Student: The target is a HAD family hydrolase from Microbulbifer, possibly one domain of it: MGREIEWILFDLGGVLIELSGSPLPAQKMPVSDWLLTEPARSFEKGLISPSEFAHRIKQDLKLDHTVDEILSHFEQWPKGFYPGATELLVDISRKFGVSALSNTNAIHWPRITLEFRAHDYFEHIFASHKIGMAKPEIAFFLFAIETLKIHPKKIVFFDDNASNVATARIAGMQAYLVQGVQSTLNILEGILLSSKPERCQDFE

The starting minibinder is: MSEEEEKEENREEAEEIMTQIENILKAARNQKLNEPKKKPYRNVIRRLMEDARELLGDDEDFDELFDEDDFDELFR

Computed backbone of the complex, before any changes:
């Protein structure tokens, strides 16, 4: 019966964490196509090591770079939280549970957790390589729902990928396609206005 | 609201829940699920079925709509 939102679930890259440039040292294909390749998907699920990943990329794309150059370049792809992202997370955590649902990997994970200190801002960071599931597989969304123990219609999900948003909706979440902090704030303000009186100016 | 109107609203909500379950299962069709992946499906679907049961107030309707043995056949 209650339609009140209780939890907000975020994608990281392209929504809260800035990705800059190419994940590869030479652009042989669009990033969106590369992310669909078997090595990229296997790495996101924790099925292959960083070394195996880099060897497969070098071989499949016929790169002249060393494995170490490939790994180093890939490691630097995330830049950190966008300006305003951590303030948003702190502000909304006063009213909501806040968690992340991320397709990530063993190379980026130490940066996300240690350098960016993402655990300071999320009650959970559901990481594809730790769990062995990746978006847009519906199992990953159901895993998050089960862990949170909240009815999916009380969860709002933000992601910059349309397939991920569509799958979250199939799992029963309210889900929105966003890019960066400002588009996320715009939608959150609409959600907060429809539930209770609030101090909406706090989301600048 | 009369008792009859409330029961009708509850039945409509329960039918929406059953549609949600069916959509989840359609999305999972053709996935090769290992046991860790099956567990979230079972648990989420079980909770949704319990929500529908509370709305219907009738164990016979709940028992006829879904059981876990049927779920396991879908994902064997």
């Amino acid at each position: 019966m209650g339609r009140e939102i209780e939890w907000i679930l975020f994608d990281l890259g392209g929504v809260l964490i800035e990705l800059s440039g190419s994940p590869l040292p030479a652009q042989k294909m669009p990033v969106s196509d590369w992310l669909l390749t078997e090595p990229a998907r296997s790495f996101e699920k924790g099925l292959i090591s960083p070394s195996e990943f880099a060897h497969r990329i070098k071989q499949d794309l016929k790169l002249d770079h060393t494995v170490d150059e490939i790994l180093s370049h890939f490691e630097q792809w995330p830049k950190g939280f966008y300006p305003g992202a951590t303030e948003l997370l702190v502000d909304i955590s006063r009213k909501f549970g806040v968690s992340a649902l991320s397709n990530t990997n063993a190379i980026h994970w130490p940066r996300i957790t240690l350098e960016f200190r993402a655990h300071d801002y999320f009650e959970h960071i559901f990481a594809s390589h730790k769990i062995g599931m990746a978006k847009p597989e519906i199992a990953f969304f159901l895993f998050a729902i089960e862990t949170l123990k909240i009815h999916p219609k009380k969860i709002v999900f933000f992601d910059d990928n349309a397939s991920n948003v569509a799958t979250a909706r199939i799992a029963g979440m309210q889900a929105y396609l966003v890019q960066g902090v400002q588009s996320t704030l715009n939608i959150l303000e609409g959600i907060l206005l429809s539930s209770k009186p609030e101090r909406c100016q706090d989301f600048e | 609201m009369s008792e009859e109107e409330e029961k009708e609203e509850n039945r409509e909500e329960a039918e929406e829940i059953m549609t949600q379950i069916e959509n989840i299962l359609k999305a999972a069709r053709n996935q090769k699920l290992n046991e860790p992946k099956k567990k979230p499906y079972r648990n989420v679907i079980r909770r949704l079925m319990e929500d529908a049961r509370e709305l219907l107030g009738d164990d016979e309707d709940f028992d006829e709509l879904f059981d876990e043995d049927d779920f396991d056949e879908l994902f064997r």

Tutor: Every structure and binding effect here is a computer prediction, not a measurement.

Student: Does the variant with Gln20 to Asp and Pro40 to Ile bind less well than the starting design?

Tutor: No, it is predicted to bind far better and becomes the running best. In the binder's first helix, position 20 trades a hydrogen bond to the backbone of target Ala171 for a salt bridge with target Lys153. In the second helix, Ile40 keeps proline's contacts with target Leu142 and Phe143 and adds Met133. Both suit their surroundings, so either could drive the gain.

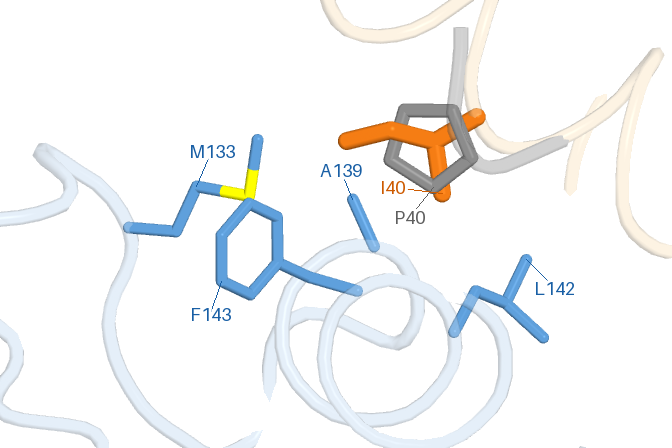
Pro40 to Ile beside target Met133, Leu142 and Phe143, with the old side chain gray, the new one orange and the target's residues blue. Dashes in these pictures mark polar contacts in a single prediction; the text follows the consensus of the predictions, so the two can differ.

Student: How does Asp20 to Trp fare against the running best?

Tutor: It fares worse in the predictions. The ring lies against target His151, Pro152, Lys153 and Gly172, but that broader contact apparently cannot replace aspartate's salt bridge.

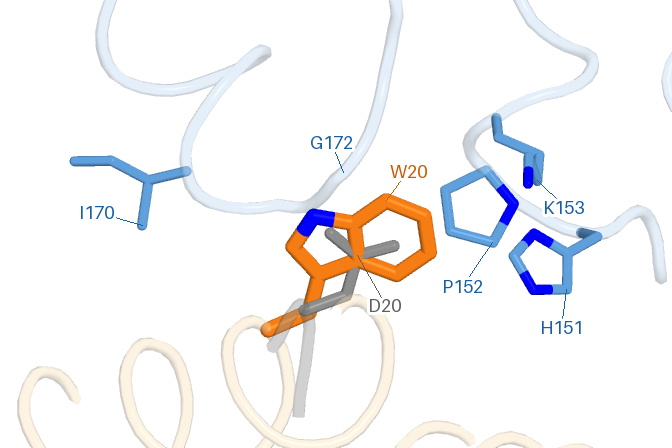
Asp20 to Trp near target His151, Pro152, Lys153 and Gly172.

Student: Is Asn43 to Tyr an upgrade?

Tutor: No, a large predicted downgrade. Asn43, in the binder's second helix, rests against target Glu146. With tyrosine the binder has no reliable placement, so crowding by the ring is only a guess.

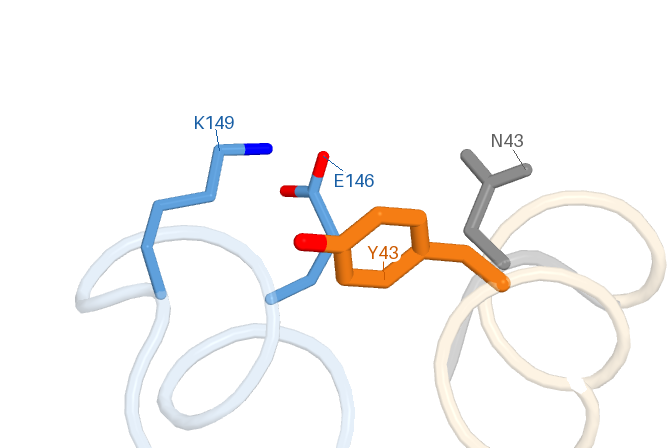
Asn43 to Tyr near target Glu146 and Lys149.

Student: Would Arg47 to Glu with Leu48 to Met help or hurt the interaction?

Tutor: Hurt, by prediction. Further along that helix, Arg47 hydrogen-bonds to the backbone of target Ile145 and touches Lys149, while Leu48 sits against target His151 and Pro152. Neither replacement keeps a consistent contact. Glutamate cannot donate that hydrogen bond, and flexible methionine may settle less readily than leucine.

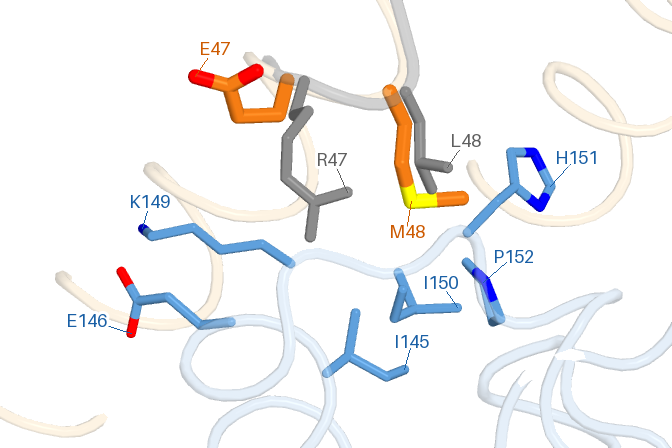
Arg47 to Glu and Leu48 to Met near target Ile145, Lys149, His151 and Pro152.

Student: With Glu13 to Gln and Asn23 to Phe, would the complex be more or less stable?

Tutor: Much less stable, as modelled. In the binder's first helix, Glu13 touches target Arg3 and Asn23 only grazes target Ile170. The variant removes a charge and adds bulk, but its binding position is too uncertain to show which matters.

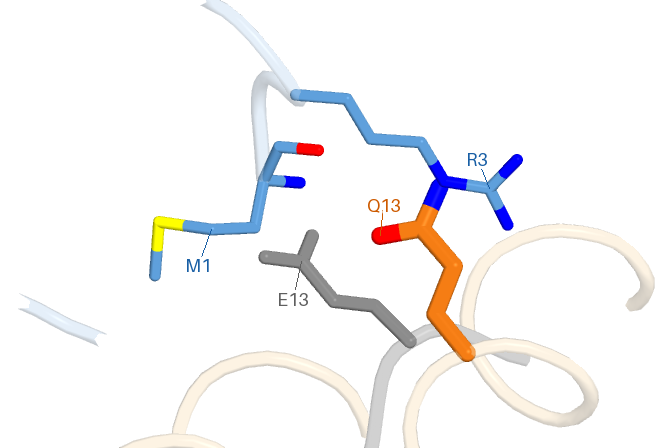
Glu13 to Gln near target Met1 and Arg3.

Student: Does Glu13 to Arg with Ile17 to Leu weaken binding?

Tutor: Yes, predicted binding is far weaker. Leu17, also in the first helix, retains isoleucine's contact with target His151, whereas Arg13 loses touch with target Arg3. Repulsion between the arginines is plausible, though leucine's different shape could contribute.

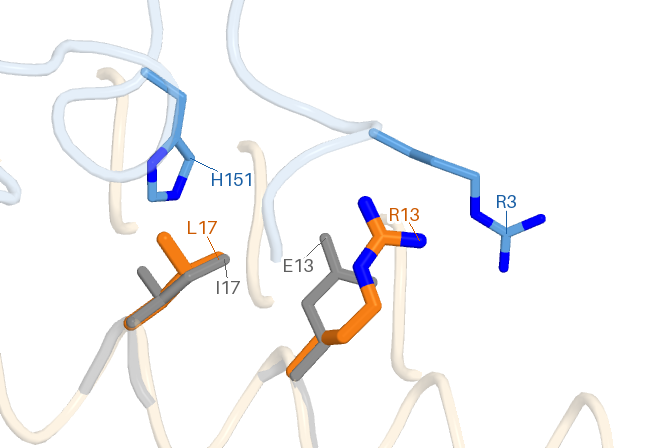
Glu13 to Arg and Ile17 to Leu near target Arg3 and His151.

Student: How does Asp20 to Tyr with Arg47 to Glu fare?

Tutor: Far worse in the modelling, with no dependable bound arrangement. Tyrosine cannot form the salt bridge to target Lys153, and glutamate cannot supply arginine's hydrogen bond to target Ile145. Either loss could matter.

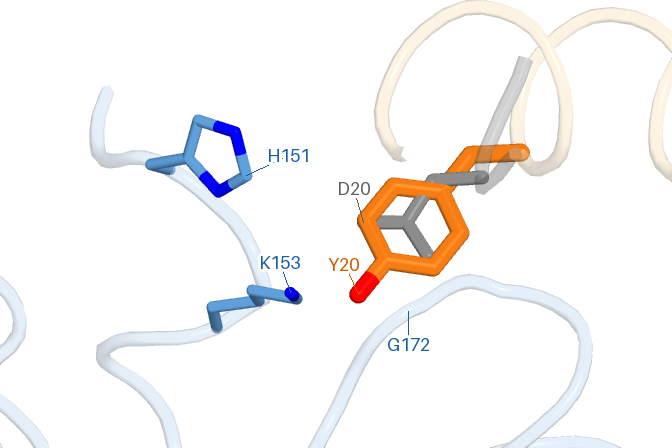
Asp20 to Tyr near target His151, Lys153 and Gly172.

Student: Is Asn23 to Phe alone an upgrade?

Tutor: No, a large computed downgrade, again without a convincing binding position. Asparagine's faint contact with target Ile170 doesn't explain this, though a ring may not fit there. This mutation could account for the earlier result with Glu13 to Gln, whose own effect stays unknown.

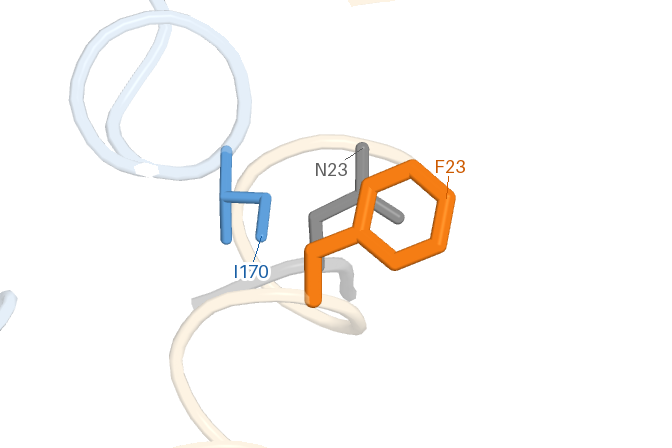
Asn23 to Phe near target Ile170.

Student: Would Pro36 to Phe help or hurt?

Tutor: It is predicted to help, and is carried into the running best. Pro36, early in the binder's second helix, has no lasting target contact. Phenylalanine reaches target Phe143, probably burying more of the hydrophobic patch that binder Ile40 covers.

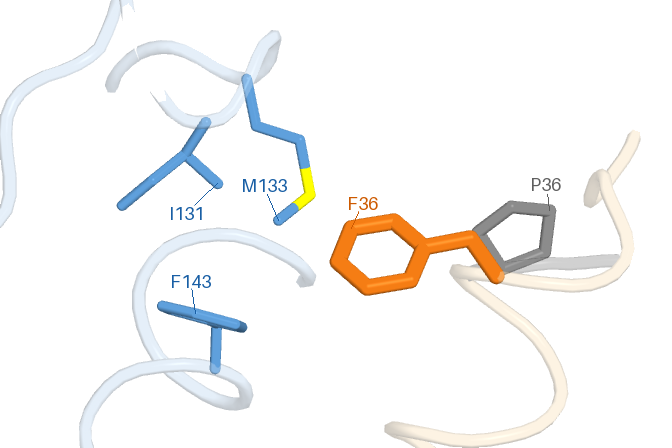
Pro36 to Phe near target Ile131, Met133 and Phe143.

Student: Would Ile40 to Leu with Tyr41 to Phe make the complex more or less stable?

Tutor: About equally stable by prediction, so the running best stands. Leu40 keeps target Phe143 but exchanges Met133 and Leu142 for Glu146. Next door, Phe41 covers target Ile138 and Leu142 as tyrosine does, suggesting the hydroxyl is dispensable.

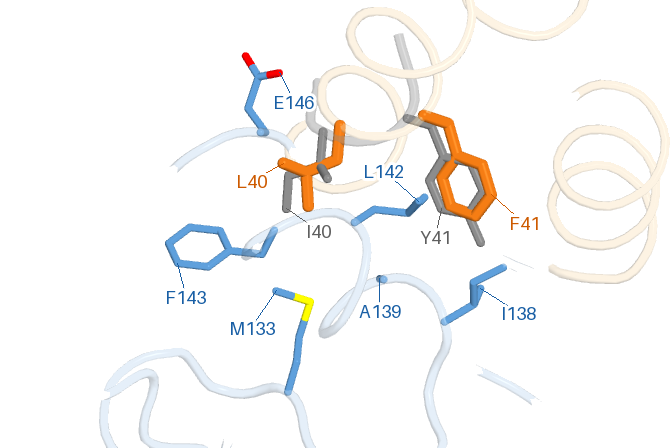
Ile40 to Leu and Tyr41 to Phe near target Met133, Ile138, Leu142, Phe143 and Glu146.

Student: Does the variant with Glu16 to Lys and Phe36 to His bind less well?

Tutor: Yes, far less well, according to the predictions. Glu16, in the binder's first helix, forms a salt bridge with target Arg3 that lysine cannot make. The more polar His36 only brushes target Met133 and Phe143. Binder Glu13 also takes over target Lys153 from Asp20, so several things shift together.

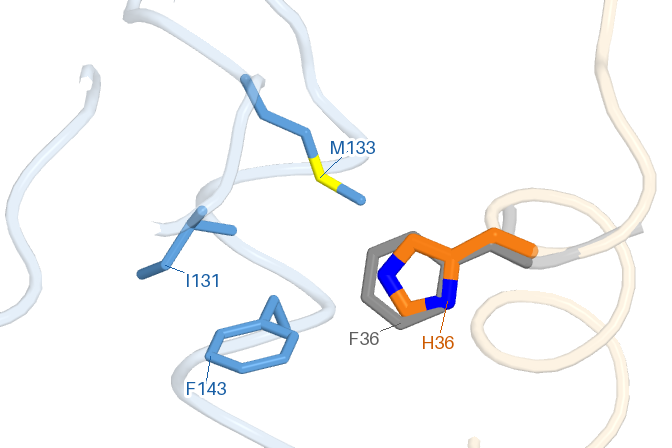
Phe36 to His near target Ile131, Met133 and Phe143.

Student: How does Ile40 to Ser with Asn43 to Glu fare?

Tutor: Far worse, as computed, and its placement is unreliable. Small, polar serine seems a poor substitute for isoleucine against target Met133, Leu142 and Phe143. Glutamate would put a like charge beside target Glu146, to which Asn43 hydrogen-bonds. The two effects cannot be separated.

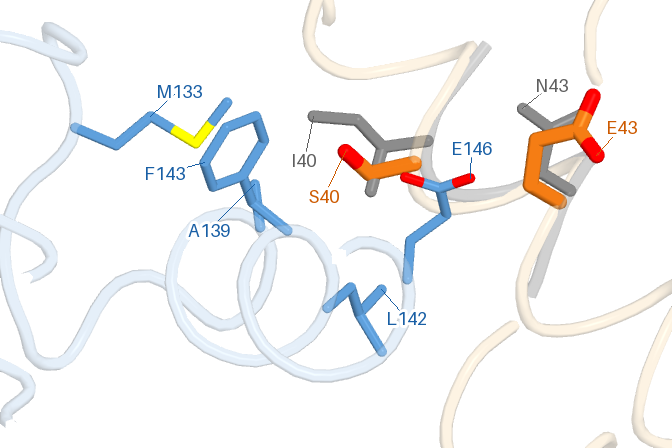
Ile40 to Ser and Asn43 to Glu near target Met133, Leu142, Phe143 and Glu146.

Student: Is Glu22 to Lys with Lys37 to Glu an upgrade?

Tutor: No, more of a predicted sidegrade, and it is not kept. Binder position 22 makes no regular contact either way. Lys37, in the second helix, touches target Met133 and Ala139 and pairs with Glu137, whereas Glu37 just faces that like charge. New contacts elsewhere, including a salt bridge from binder Arg47 to target Glu146, may compensate.

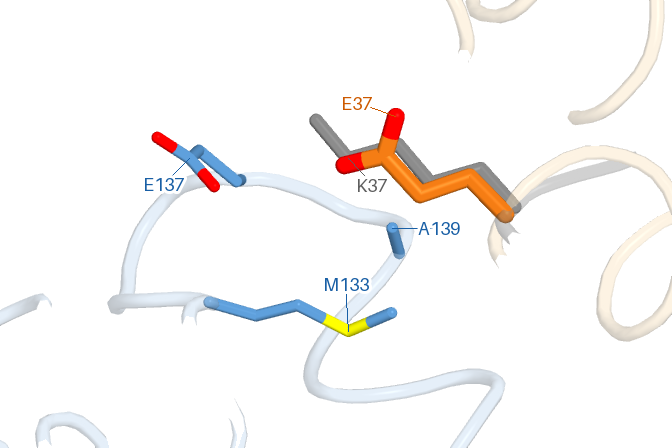
Lys37 to Glu near target Met133, Glu137 and Ala139.

Student: Would Phe36 to Gln with Tyr41 to Arg help or hurt?

Tutor: Neither, really, in the predictions, so the running best stays. Gln36 loses target Phe143 and skims Met133, while Arg41 keeps target Leu142 but loses Ile138. Binder Gln31 gains a hydrogen bond to that isoleucine's backbone, and Arg47 again pairs with target Glu146, perhaps offsetting the lost rings.

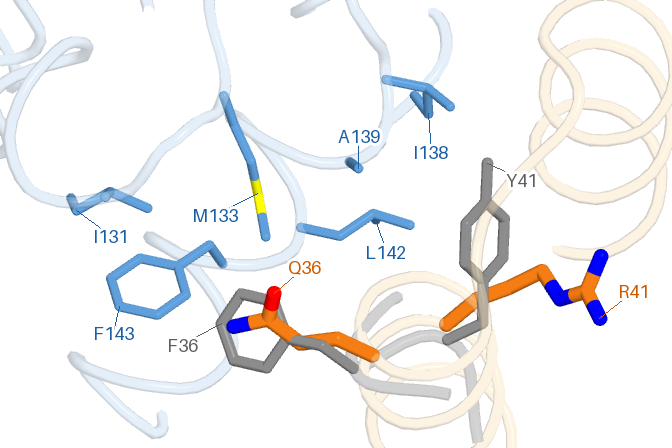
Phe36 to Gln and Tyr41 to Arg near target Met133, Ile138, Leu142 and Phe143.

Student: With Glu16 to Ala and Asp51 to Lys, would the complex be more or less stable?

Tutor: Much less stable, as modelled. Ala16 gives up the salt bridge to target Arg3, and position 51, in the second helix, goes from resting on target His151 to scarcely reaching it. Both variants that replace Glu16 do badly, which suggests its charge matters, though neither changes it alone.

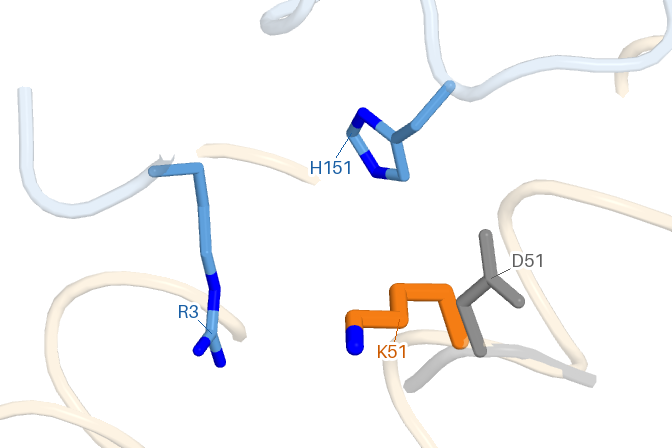
Asp51 to Lys with target Arg3 and His151.

Student: Does Phe36 to Tyr with Arg47 to Ala weaken binding?

Tutor: No, it is expected to bind about as well, leaving the running best unchanged. The ring at 36 shifts from target Phe143 to Met133. Ala47 loses arginine's contacts, here with target Lys149 and its backbone. Arg47 therefore looks dispensable, and the earlier setbacks may reflect glutamate's charge or the accompanying mutations.

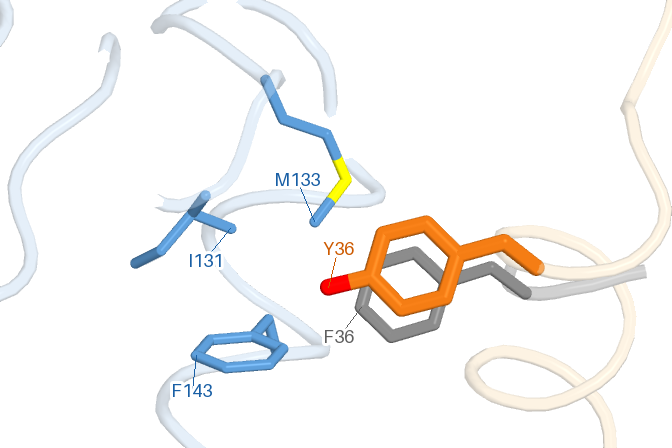
Phe36 to Tyr near target Ile131, Met133 and Phe143.

Student: How does Gln31 to Glu with Tyr41 to Val fare?

Tutor: It fares better in the predictions, and both mutations join the running best. Gln31, in the loop between the binder's helices, hardly meets target Ile138. Glu31 lies against target Glu137 and Ile138 and accepts a hydrogen bond from the latter's backbone, despite the like charge nearby. Val41 keeps target Leu142 but releases Ile138, possibly making room for the loop. Neither can be credited alone.

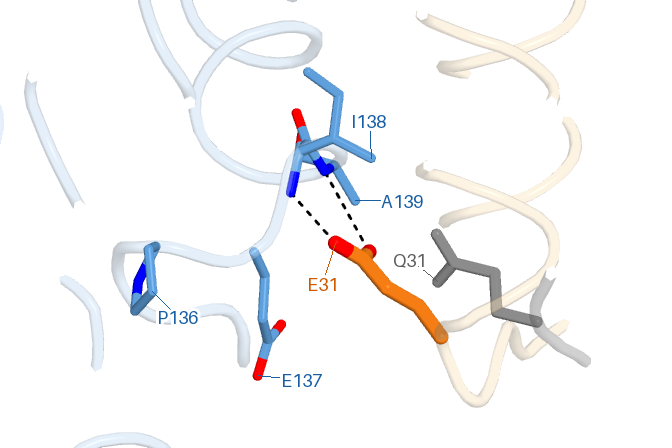
Gln31 to Glu near target Pro136, Glu137, Ile138 and Ala139.

Student: Is Lys37 to Gln with Lys39 to Gln an upgrade?

Tutor: No, a computed sidegrade, and it is not kept. Gln37 still touches target Met133 and Ala139, losing both the salt bridge to Glu137 and the like-charge approach to target Lys45, which may cancel out. Binder position 39 has no stable contact either way.

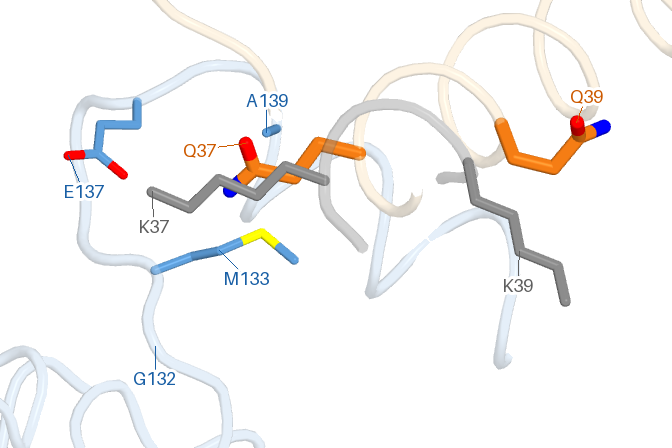
Lys37 to Gln and Lys39 to Gln with target Gly132, Met133, Glu137 and Ala139.

Student: Which design comes out best overall?

Tutor: The one carrying Gln20 to Asp, Gln31 to Glu, Pro36 to Phe, Pro40 to Ile and Tyr41 to Val. It is predicted to bind far better than the start, with a confidently modelled interface: MSEEEEKEENREEAEEIMTDIENILKAARNEKLNEFKKKIVRNVIRRLMEDARELLGDDEDFDELFDEDDFDELFR

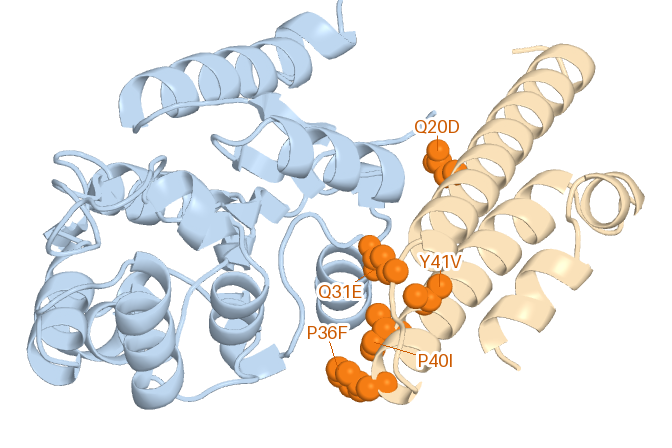
The final complex, with the target pale blue, the binder pale orange and side chains that differ from the start as orange spheres.

Student: What does this target want from a binder?

Tutor: The predictions favor hydrophobic cover for target Met133, Ile138, Leu142, Phe143 and Ile145, supplied by binder Ile24, Ala27, Phe36, Ile40, Val41 and Val44, with Leu48 against target His151 and Pro152. Isoleucine or leucine suits position 40, and phenylalanine beats proline at 36, although neither 36 nor 41 strictly needs a ring.

Around that core, they favor binder Asp20 paired with target Lys153, Asn43 at target Glu146, Glu31 at the backbone of target Ile138, and probably acids at 13 and 16, toward target Arg3. Binder positions 22, 37 and 39 look tolerant. They disfavor aromatic rings at 20, 23 and 43 and, less certainly because those mutations come in pairs, positive charge at 13, 16 or 51, serine at 40, glutamate at 43 or 47, and methionine at 48.